Our target was a protein from Alphaproteobacteria annotated as a thioredoxin, possibly just one domain of it, with this sequence: MNDAPDTPDSQATMKMAELRANGLRLAIDCPHCNRFRYISDRRFPDDVTLTRLAKKLTCARCQNPEVHVLAISKDEKTGFWPAERS

The site was a patch of strands and their neighbouring loops, mixing polar and hydrophobic side chains. The binder was a nanobody, and it began as: QVQLVESGGGLVQAGGSLRLSCAASGFTGSIYRAHWYRQAPGKEREWVAAIFWDSGNTHYADSVKGRFTISRDNAKNTVYLQMNSLKPEDTAVYYCNVLLVNRVGVLKDYWGQGTQVTVSS

In silico complex, binder last:
């Protein structure tokens, strides 16, 4: 019941430097229109957090400003990343 | 180790109903969102429905809107698909797909083994 697992909020303080160092991919997920896309981390400075990015980005499809910005890991066994949704 | 176990598939006549379940276990993190996909013989796997775990927001493919309902039970870490007004074209293997956040804050997706749904005319 109260074993609250790690949430996207616990990742929210992760910085671009940490994401890059761990080989993770940056993704944007729109809860309004269900669009899930990987985005490039290259243009964001090392000290920018996922929370900061979520405040700056909007959904490209529906313009929703309340998007989730996520750090995604691949499946270690298969090497596949979670699939995008347009 | 993470396990997703689907159940509830079977043979049903057109117009009938089935309820699929997908129970997630073997993790210490949390579910971020869940999906149902399906794959009919000779066709590519297609997305069917999604649910965001915290908000409960749902999304559906056009082909199933009004007939299928995705839901979840937070206490059981289980996602459901209620399928009503079934048609022969709904015949497929149904897969659950879950994005989990582990204890170190990393999101990964996981897939179930699939459950067969067959709708006869």
């Amino acid at each position: 019941m109260n074993d609250a697992p790690d949430t996207p909020d616990s990742q929210a303080t992760m910085k671009m430097a940490e994401l890059r160092a761990n080989g993770l991919r940056l993704a944007i997920d729109c809860p309004h229109c269900n669009r899930f896309r990987y985005i490039s981390d290259r243009r964001f400075p090392d000290d920018v957090t996922l929370t900061r990015l979520a405040k700056k980005l909007t959904c490209a499809r529906c313009q929703n400003p309340e998007v989730h910005v996520l750090a995604i890991s691949k499946d270690e066994k298969t090497g596949f990343w979670p699939a995008e949704r347009s | 180790q993470v396990q997703l176990v689907e159940s509830g598939g079977g043979l049903v006549q057109a117009g009938g109903s089935l309820r699929l379940s997908c129970a997630a276990s073997g993790f210490t993190g949390s579910i971020y969102r869940a999906h149902w996909y399906r794959q009919a013989p000779g066709k590519e796997r297609e997305w069917v429905a999604a649910i965001f775990w915290d908000s409960g927001n749902t999304h559906y493919a056009d082909s199933v809107k009004g007939r299928f309902t995705i839901s979840r039970d937070n206490a059981k870490n289980t996602v459901y698909l209620q399928m009503n007004s079934l048609k022969p074209e709904d015949t497929a293997v149904y897969y659950c797909n879950v994005l989990l956040v582990n204890r170190v804050g990393v999101l990964k997706d996981y897939w179930g083994q699939g459950t067969q749904v067959t709708v006869s005319s």

Binding was judged by computer from modelled interfaces, so every structure and outcome here was calculated rather than measured. I'll number residues sequentially along each chain, without an antibody scheme.

At the start, the binder's CDR1 and CDR2 gathered around the target's Asp29 and Pro31, while CDR3 ran alongside the strand carrying Leu70 to Ser73. In the framework, Trp47 rested against the target's Arg85. Each design was made from the best one so far, which I'll call the parent, and compared with it.

We began with Gly105 to Asp, in CDR3, and the complex was predicted to form less readily. The glycine's backbone had hydrogen-bonded to the target's Gln11. The mutant could not be placed reliably, so I can't say what the aspartate did there. The parent stayed.

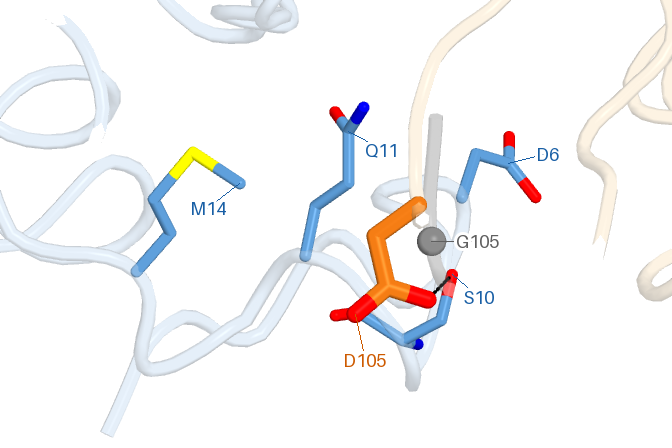
Gly105 to Asp near the target's Gln11 and Met14, with the old side chain gray, the new one orange and target residues blue. Throughout, dashed lines are the polar contacts of just the one model drawn; a bond that most other predictions lack is treated as absent in the text.

Following His59 to Gln in CDR2 and Leu107 to Met in CDR3, the binder was expected to bind less tightly. His59 had hydrogen-bonded to the backbone of the target's Pro31 and lain against His32, Cys33 and Asn34. Leu107 had covered the target's Leu70 and Ile72. Both replacements were more flexible and may have fitted less snugly, but no dependable pose emerged.

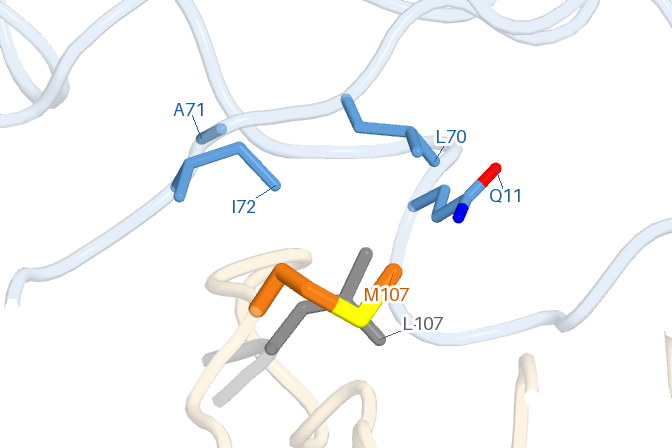
Leu107 to Met beside the target's Leu70, Ala71 and Ile72.

Ser30 to Arg in CDR1, with Val106 to Arg in CDR3, was classed as reducing predicted affinity. Ser30 had no lasting contact, whereas Val106 sat against the target's Leu24 and Ser73. A long, charged side chain might suit that leucine poorly, though the pose was uncertain and either arginine could have been responsible.

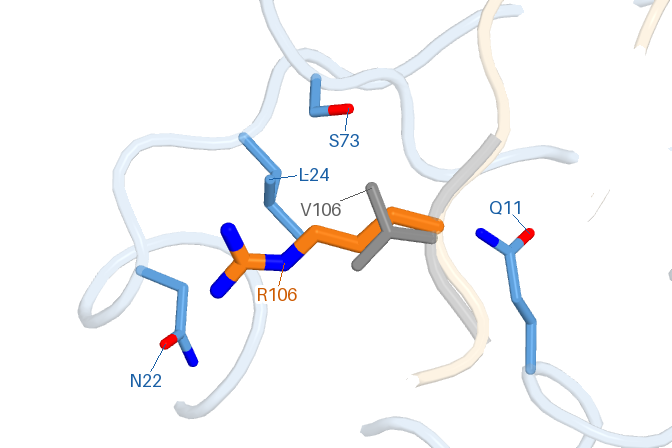
Val106 to Arg near the target's Leu24 and Ser73.

With Val101 to Glu and Arg103 to Lys, both in CDR3, the modelled complex formed less readily. Val101 had leaned on the target's Pro8, and Arg103 had only grazed Asp6. Putting a carboxylate near that acidic stretch may have been costly, but there was no trustworthy pose to check.

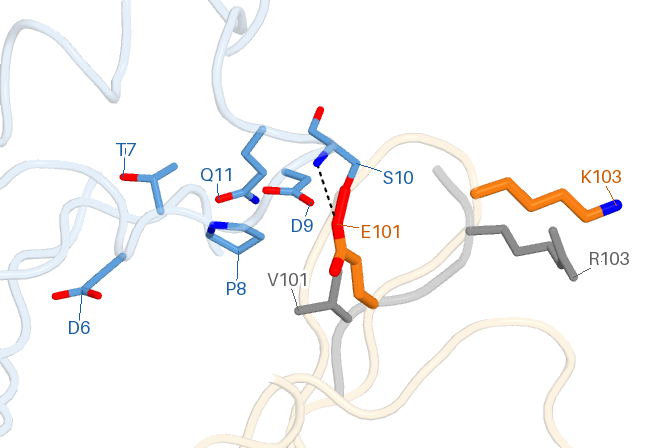
Val101 to Glu and Arg103 to Lys by the target's Asp6 through Gln11.

After Val104 to Asn, in CDR3, the binder was predicted to hold the target less tightly. The valine had made no consistent contact, and the mutant's placement was unclear, so the contacts offered no explanation.

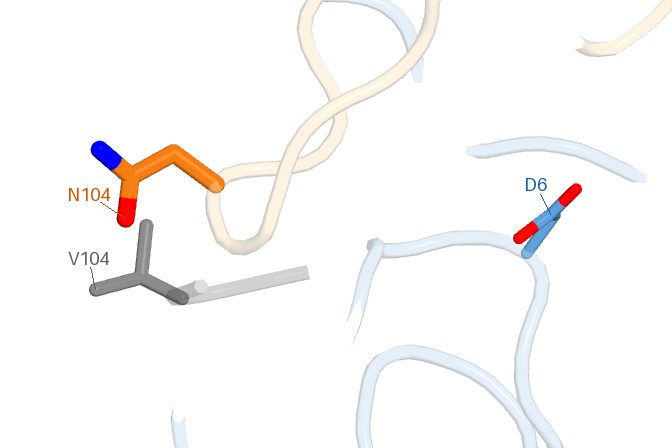
Val104 to Asn with the target's Asp6.

Tyr32 to Lys in CDR1, paired with Phe52 to His in CDR2, came out as affinity-reducing in the prediction. Tyr32 had hydrogen-bonded to the target's Asp29 and His68, pressing against both and against Leu70. Phe52 had covered Asp29, Pro31 and His68. Replacing both rings with more polar groups probably weakened that cluster, and no convincing pose remained.

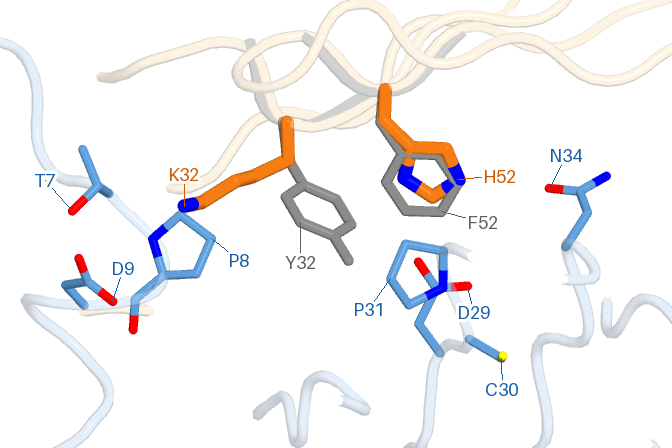
Tyr32 to Lys and Phe52 to His, overlaid on the earlier pose, near the target's Asp29 and Pro31.

When the mutation was Tyr32 to Phe alone, the complex was expected to form less readily. Only the hydroxyl had gone, yet the binder could not be positioned with confidence. That suggested its hydrogen bonds to the target's Asp29 and His68 mattered. Our parent was still the starting nanobody.

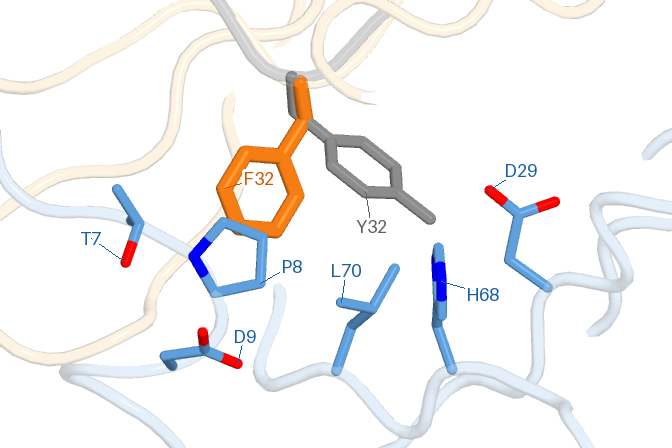
Tyr32 to Phe, overlaid on the earlier pose, with the target's Asp29, His68 and Leu70.

Following Leu99 to Trp, in CDR3, the binder was predicted to bind far more tightly. The leucine had found no steady partner, but the tryptophan lay against the target's Phe36 and Pro82. Its broad ring apparently reached hydrophobic surface that leucine could not, and aromatic rings pair well with both phenylalanine and proline. Although the binder's Phe52 lost touch with the target's His68, this design became the parent.

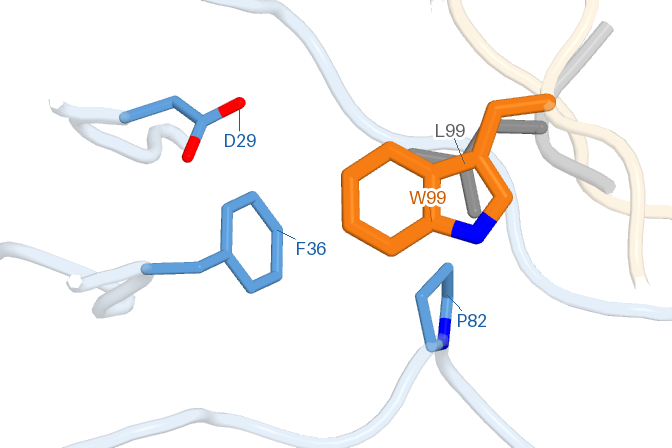
Leu99 to Trp with the target's Asp29, Phe36 and Pro82.

Leu107 to Phe was classed as roughly neutral for predicted affinity. Either side chain covered the target's Leu70 and Ile72, and the backbone hydrogen bonds to Ala71 and Ser73 persisted. The larger ring seemed to fit without finding anything new, so leucine stayed.

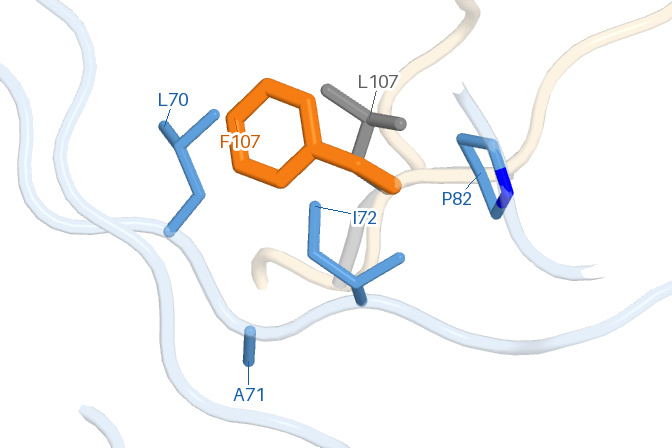
Leu107 to Phe beside the target's Leu70, Ala71, Ile72 and Pro82.

With Val104 to Asn and Gly105 to Asp together, the complex was predicted to form more readily. Position 104 only brushed the target, before and after. But where Gly105 had skimmed the target's Gln11, Leu50 and Ala71, Asp105 rested on Thr13 and hydrogen-bonded to the backbone of Met14, a natural role for a carboxylate.

Remember that each mutation alone had fared worse in the starting nanobody. They may have needed each other, or Trp99 may have settled the binder enough to let them help; these designs could not tell us which. Both were carried forward.

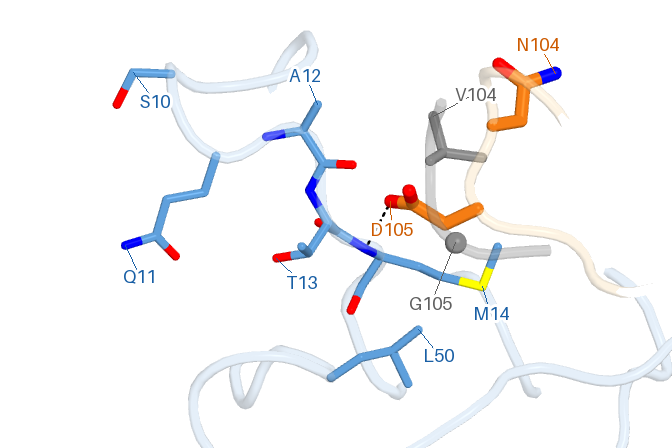
Val104 to Asn and Gly105 to Asp near the target's Thr13 and Met14.

After Tyr32 to Met, with Asn57 to Trp in CDR2, the binder was expected to bind far less tightly. Methionine lacked the hydroxyl that had engaged the target's Asp29 and His68, and bulky tryptophan replaced a residue hydrogen-bonded to the backbone of Pro31. Either loss could have mattered, and the pose became unreliable.

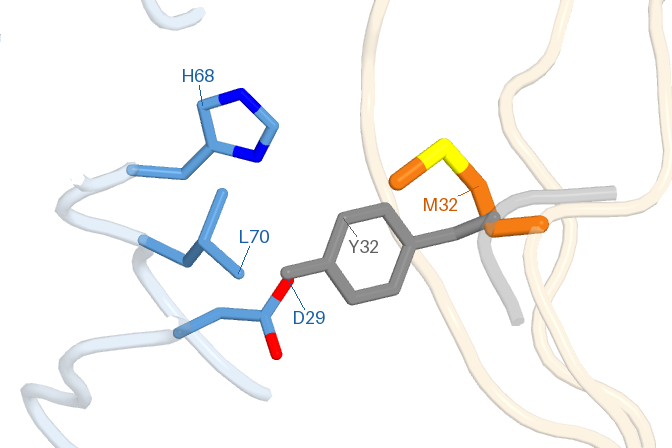
Tyr32 to Met with the target's Asp29, His68 and Leu70.

Tyr32 to Phe plus Arg33 to Trp, both in CDR1, was classed as strongly reducing predicted affinity. Arg33 had formed a salt bridge with the target's Asp29 and a hydrogen bond with Asn34. The pair thus removed both the hydroxyl and the positive charge serving Asp29, which plausibly explained why no clear pose was found.

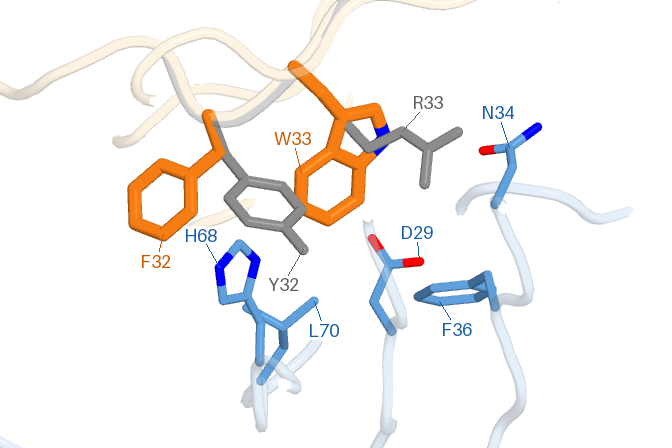
Tyr32 to Phe and Arg33 to Trp, overlaid on the earlier pose, near the target's Asp29, Asn34 and His68.

With Asn104 to Gly, the modelled complex formed less readily. Both residues merely grazed the target's Met14, but next door, the binder's Asp105 lost its hydrogen bond to that methionine's backbone. Glycine probably loosened the loop, suggesting that position 104 acted by positioning its neighbour. Asparagine stayed.

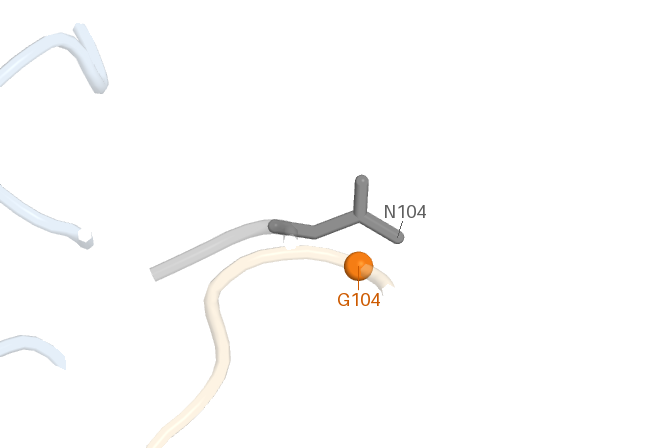
Asn104 to Gly, with no target residue near enough to draw.

Following Tyr32 to Asn and Phe52 to Lys, the binder was predicted to bind much less tightly. In this parent both rings lay against the target's Asp29 and His68. Asparagine was probably too short to stand in for tyrosine, and lysine offered Pro31 no flat face, though without a credible pose I can't separate their effects.

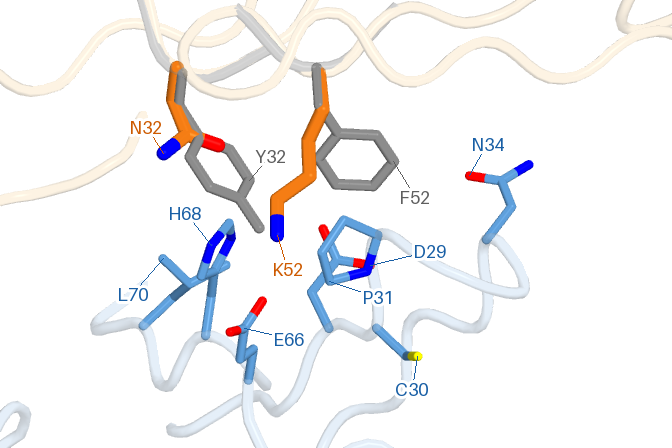
Tyr32 to Asn and Phe52 to Lys, overlaid on the earlier pose, near the target's Asp29, Pro31 and His68.

Tyr32 to Trp, on its own, was classed as sharply lowering predicted affinity. Tryptophan is aromatic and can donate a hydrogen bond, but it is wider and its donor points elsewhere. It presumably could not reproduce tyrosine's bonds to the target's Asp29 and His68, and its placement was uncertain.

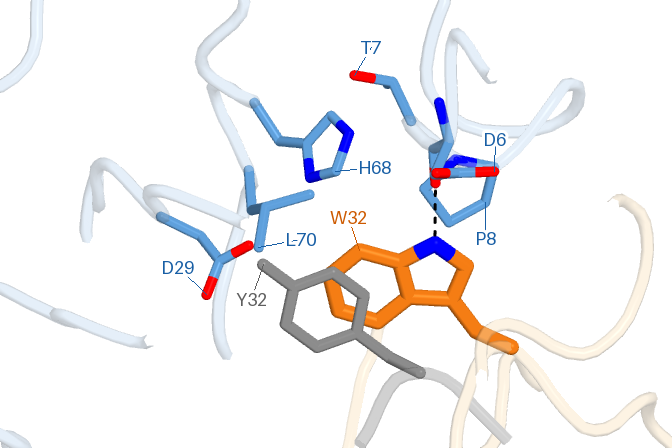
Tyr32 to Trp with the target's Asp29, His68 and Leu70.

When Tyr32 to Phe was made alone in this parent, the complex was expected to form far less readily. Again there was no dependable pose. The gains in CDR3 apparently could not compensate for losing the hydroxyl's bonds to the target's Asp29 and His68.

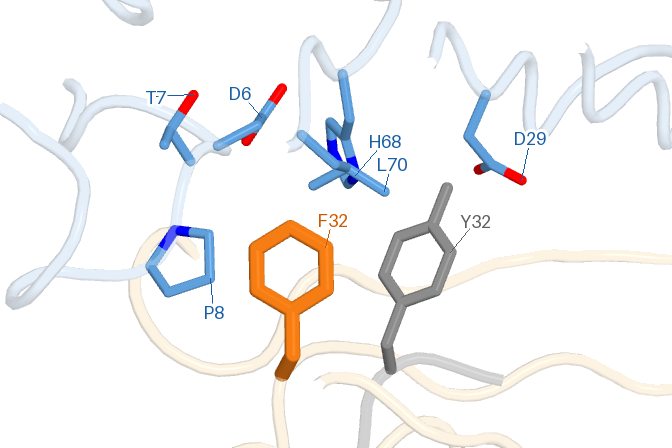
Tyr32 to Phe near the target's Asp29, His68 and Leu70.

After His59 to Val, the binder was predicted to bind less tightly. Valine still touched the target's Asn34, but gave up the contact with Cys33 and the hydrogen bond to the backbone of Pro31. A short, nonpolar side chain seemed unable to do histidine's job, and the parent stayed.

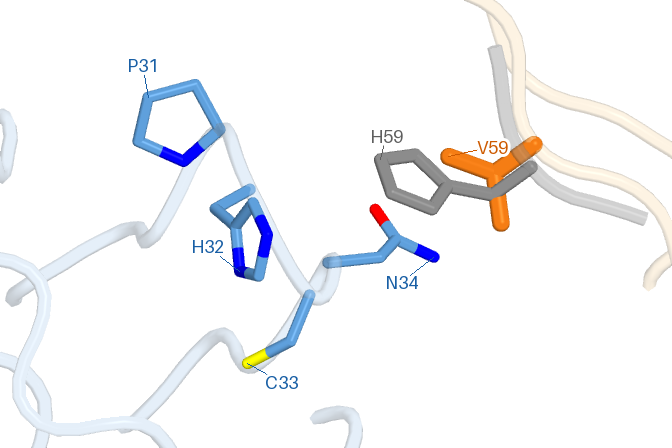
His59 to Val beside the target's Pro31, His32, Cys33 and Asn34.

Val106 to Ile with Asp109 to Glu, both in CDR3, was classed as enhancing predicted affinity. Isoleucine kept the contact with the target's Leu24 and traded Ser73 for Met14, while the binder's Lys108 picked up Ser73. Glutamate lay against the target's Pro82, as aspartate had. Bridging two hydrophobic residues may have helped, but neither mutation was tested alone. Both were kept.

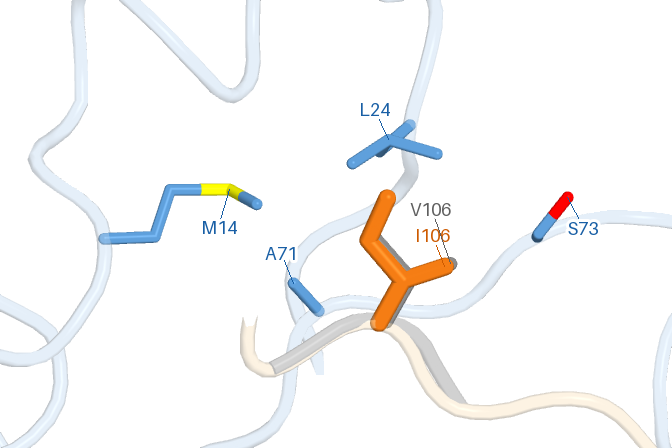
Val106 to Ile among the target's Met14, Leu24, Ala71 and Ser73.

That design was the best overall, with a confidently modelled interface and much stronger predicted binding than the start. It carried Leu99 to Trp, Val104 to Asn, Gly105 to Asp, Val106 to Ile and Asp109 to Glu, all in CDR3, giving: QVQLVESGGGLVQAGGSLRLSCAASGFTGSIYRAHWYRQAPGKEREWVAAIFWDSGNTHYADSVKGRFTISRDNAKNTVYLQMNSLKPEDTAVYYCNVWLVNRNDILKEYWGQGTQVTVSS

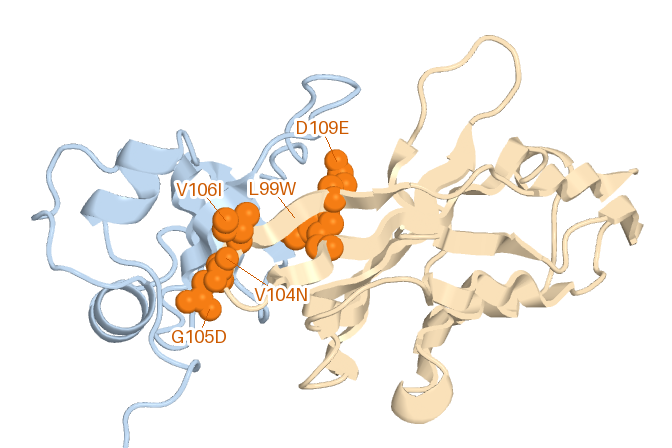
The final complex, with the target pale blue, the binder pale orange and the side chains changed from the start as orange spheres.

So what did this target want from a binder? Around its Asp29, His68 and Pro31, the predictions favored the original residues: Tyr32 for its ring and hydroxyl, and His59 for its bond to the target's backbone. Arg33, Phe52 and Asn57 also looked worth keeping, though they were only changed alongside Tyr32.

In CDR3, the predictions favored a large aromatic at position 99 to reach the target's Phe36 and Pro82, the clearest gain from any single mutation. They favored leucine or phenylalanine at 107, over the target's Leu70 and Ile72, with the backbone paired to that strand. With Trp99 present, they preferred Asn104 and Asp105 together by the target's Thr13 and Met14, and a branched hydrophobic Ile106 against Met14 and Leu24, accompanied by Glu109.

They argued against every replacement tried for Tyr32, even the closest aromatics, against valine at 59 and glycine at 104, and, more tentatively, against a charge at 101 or 106.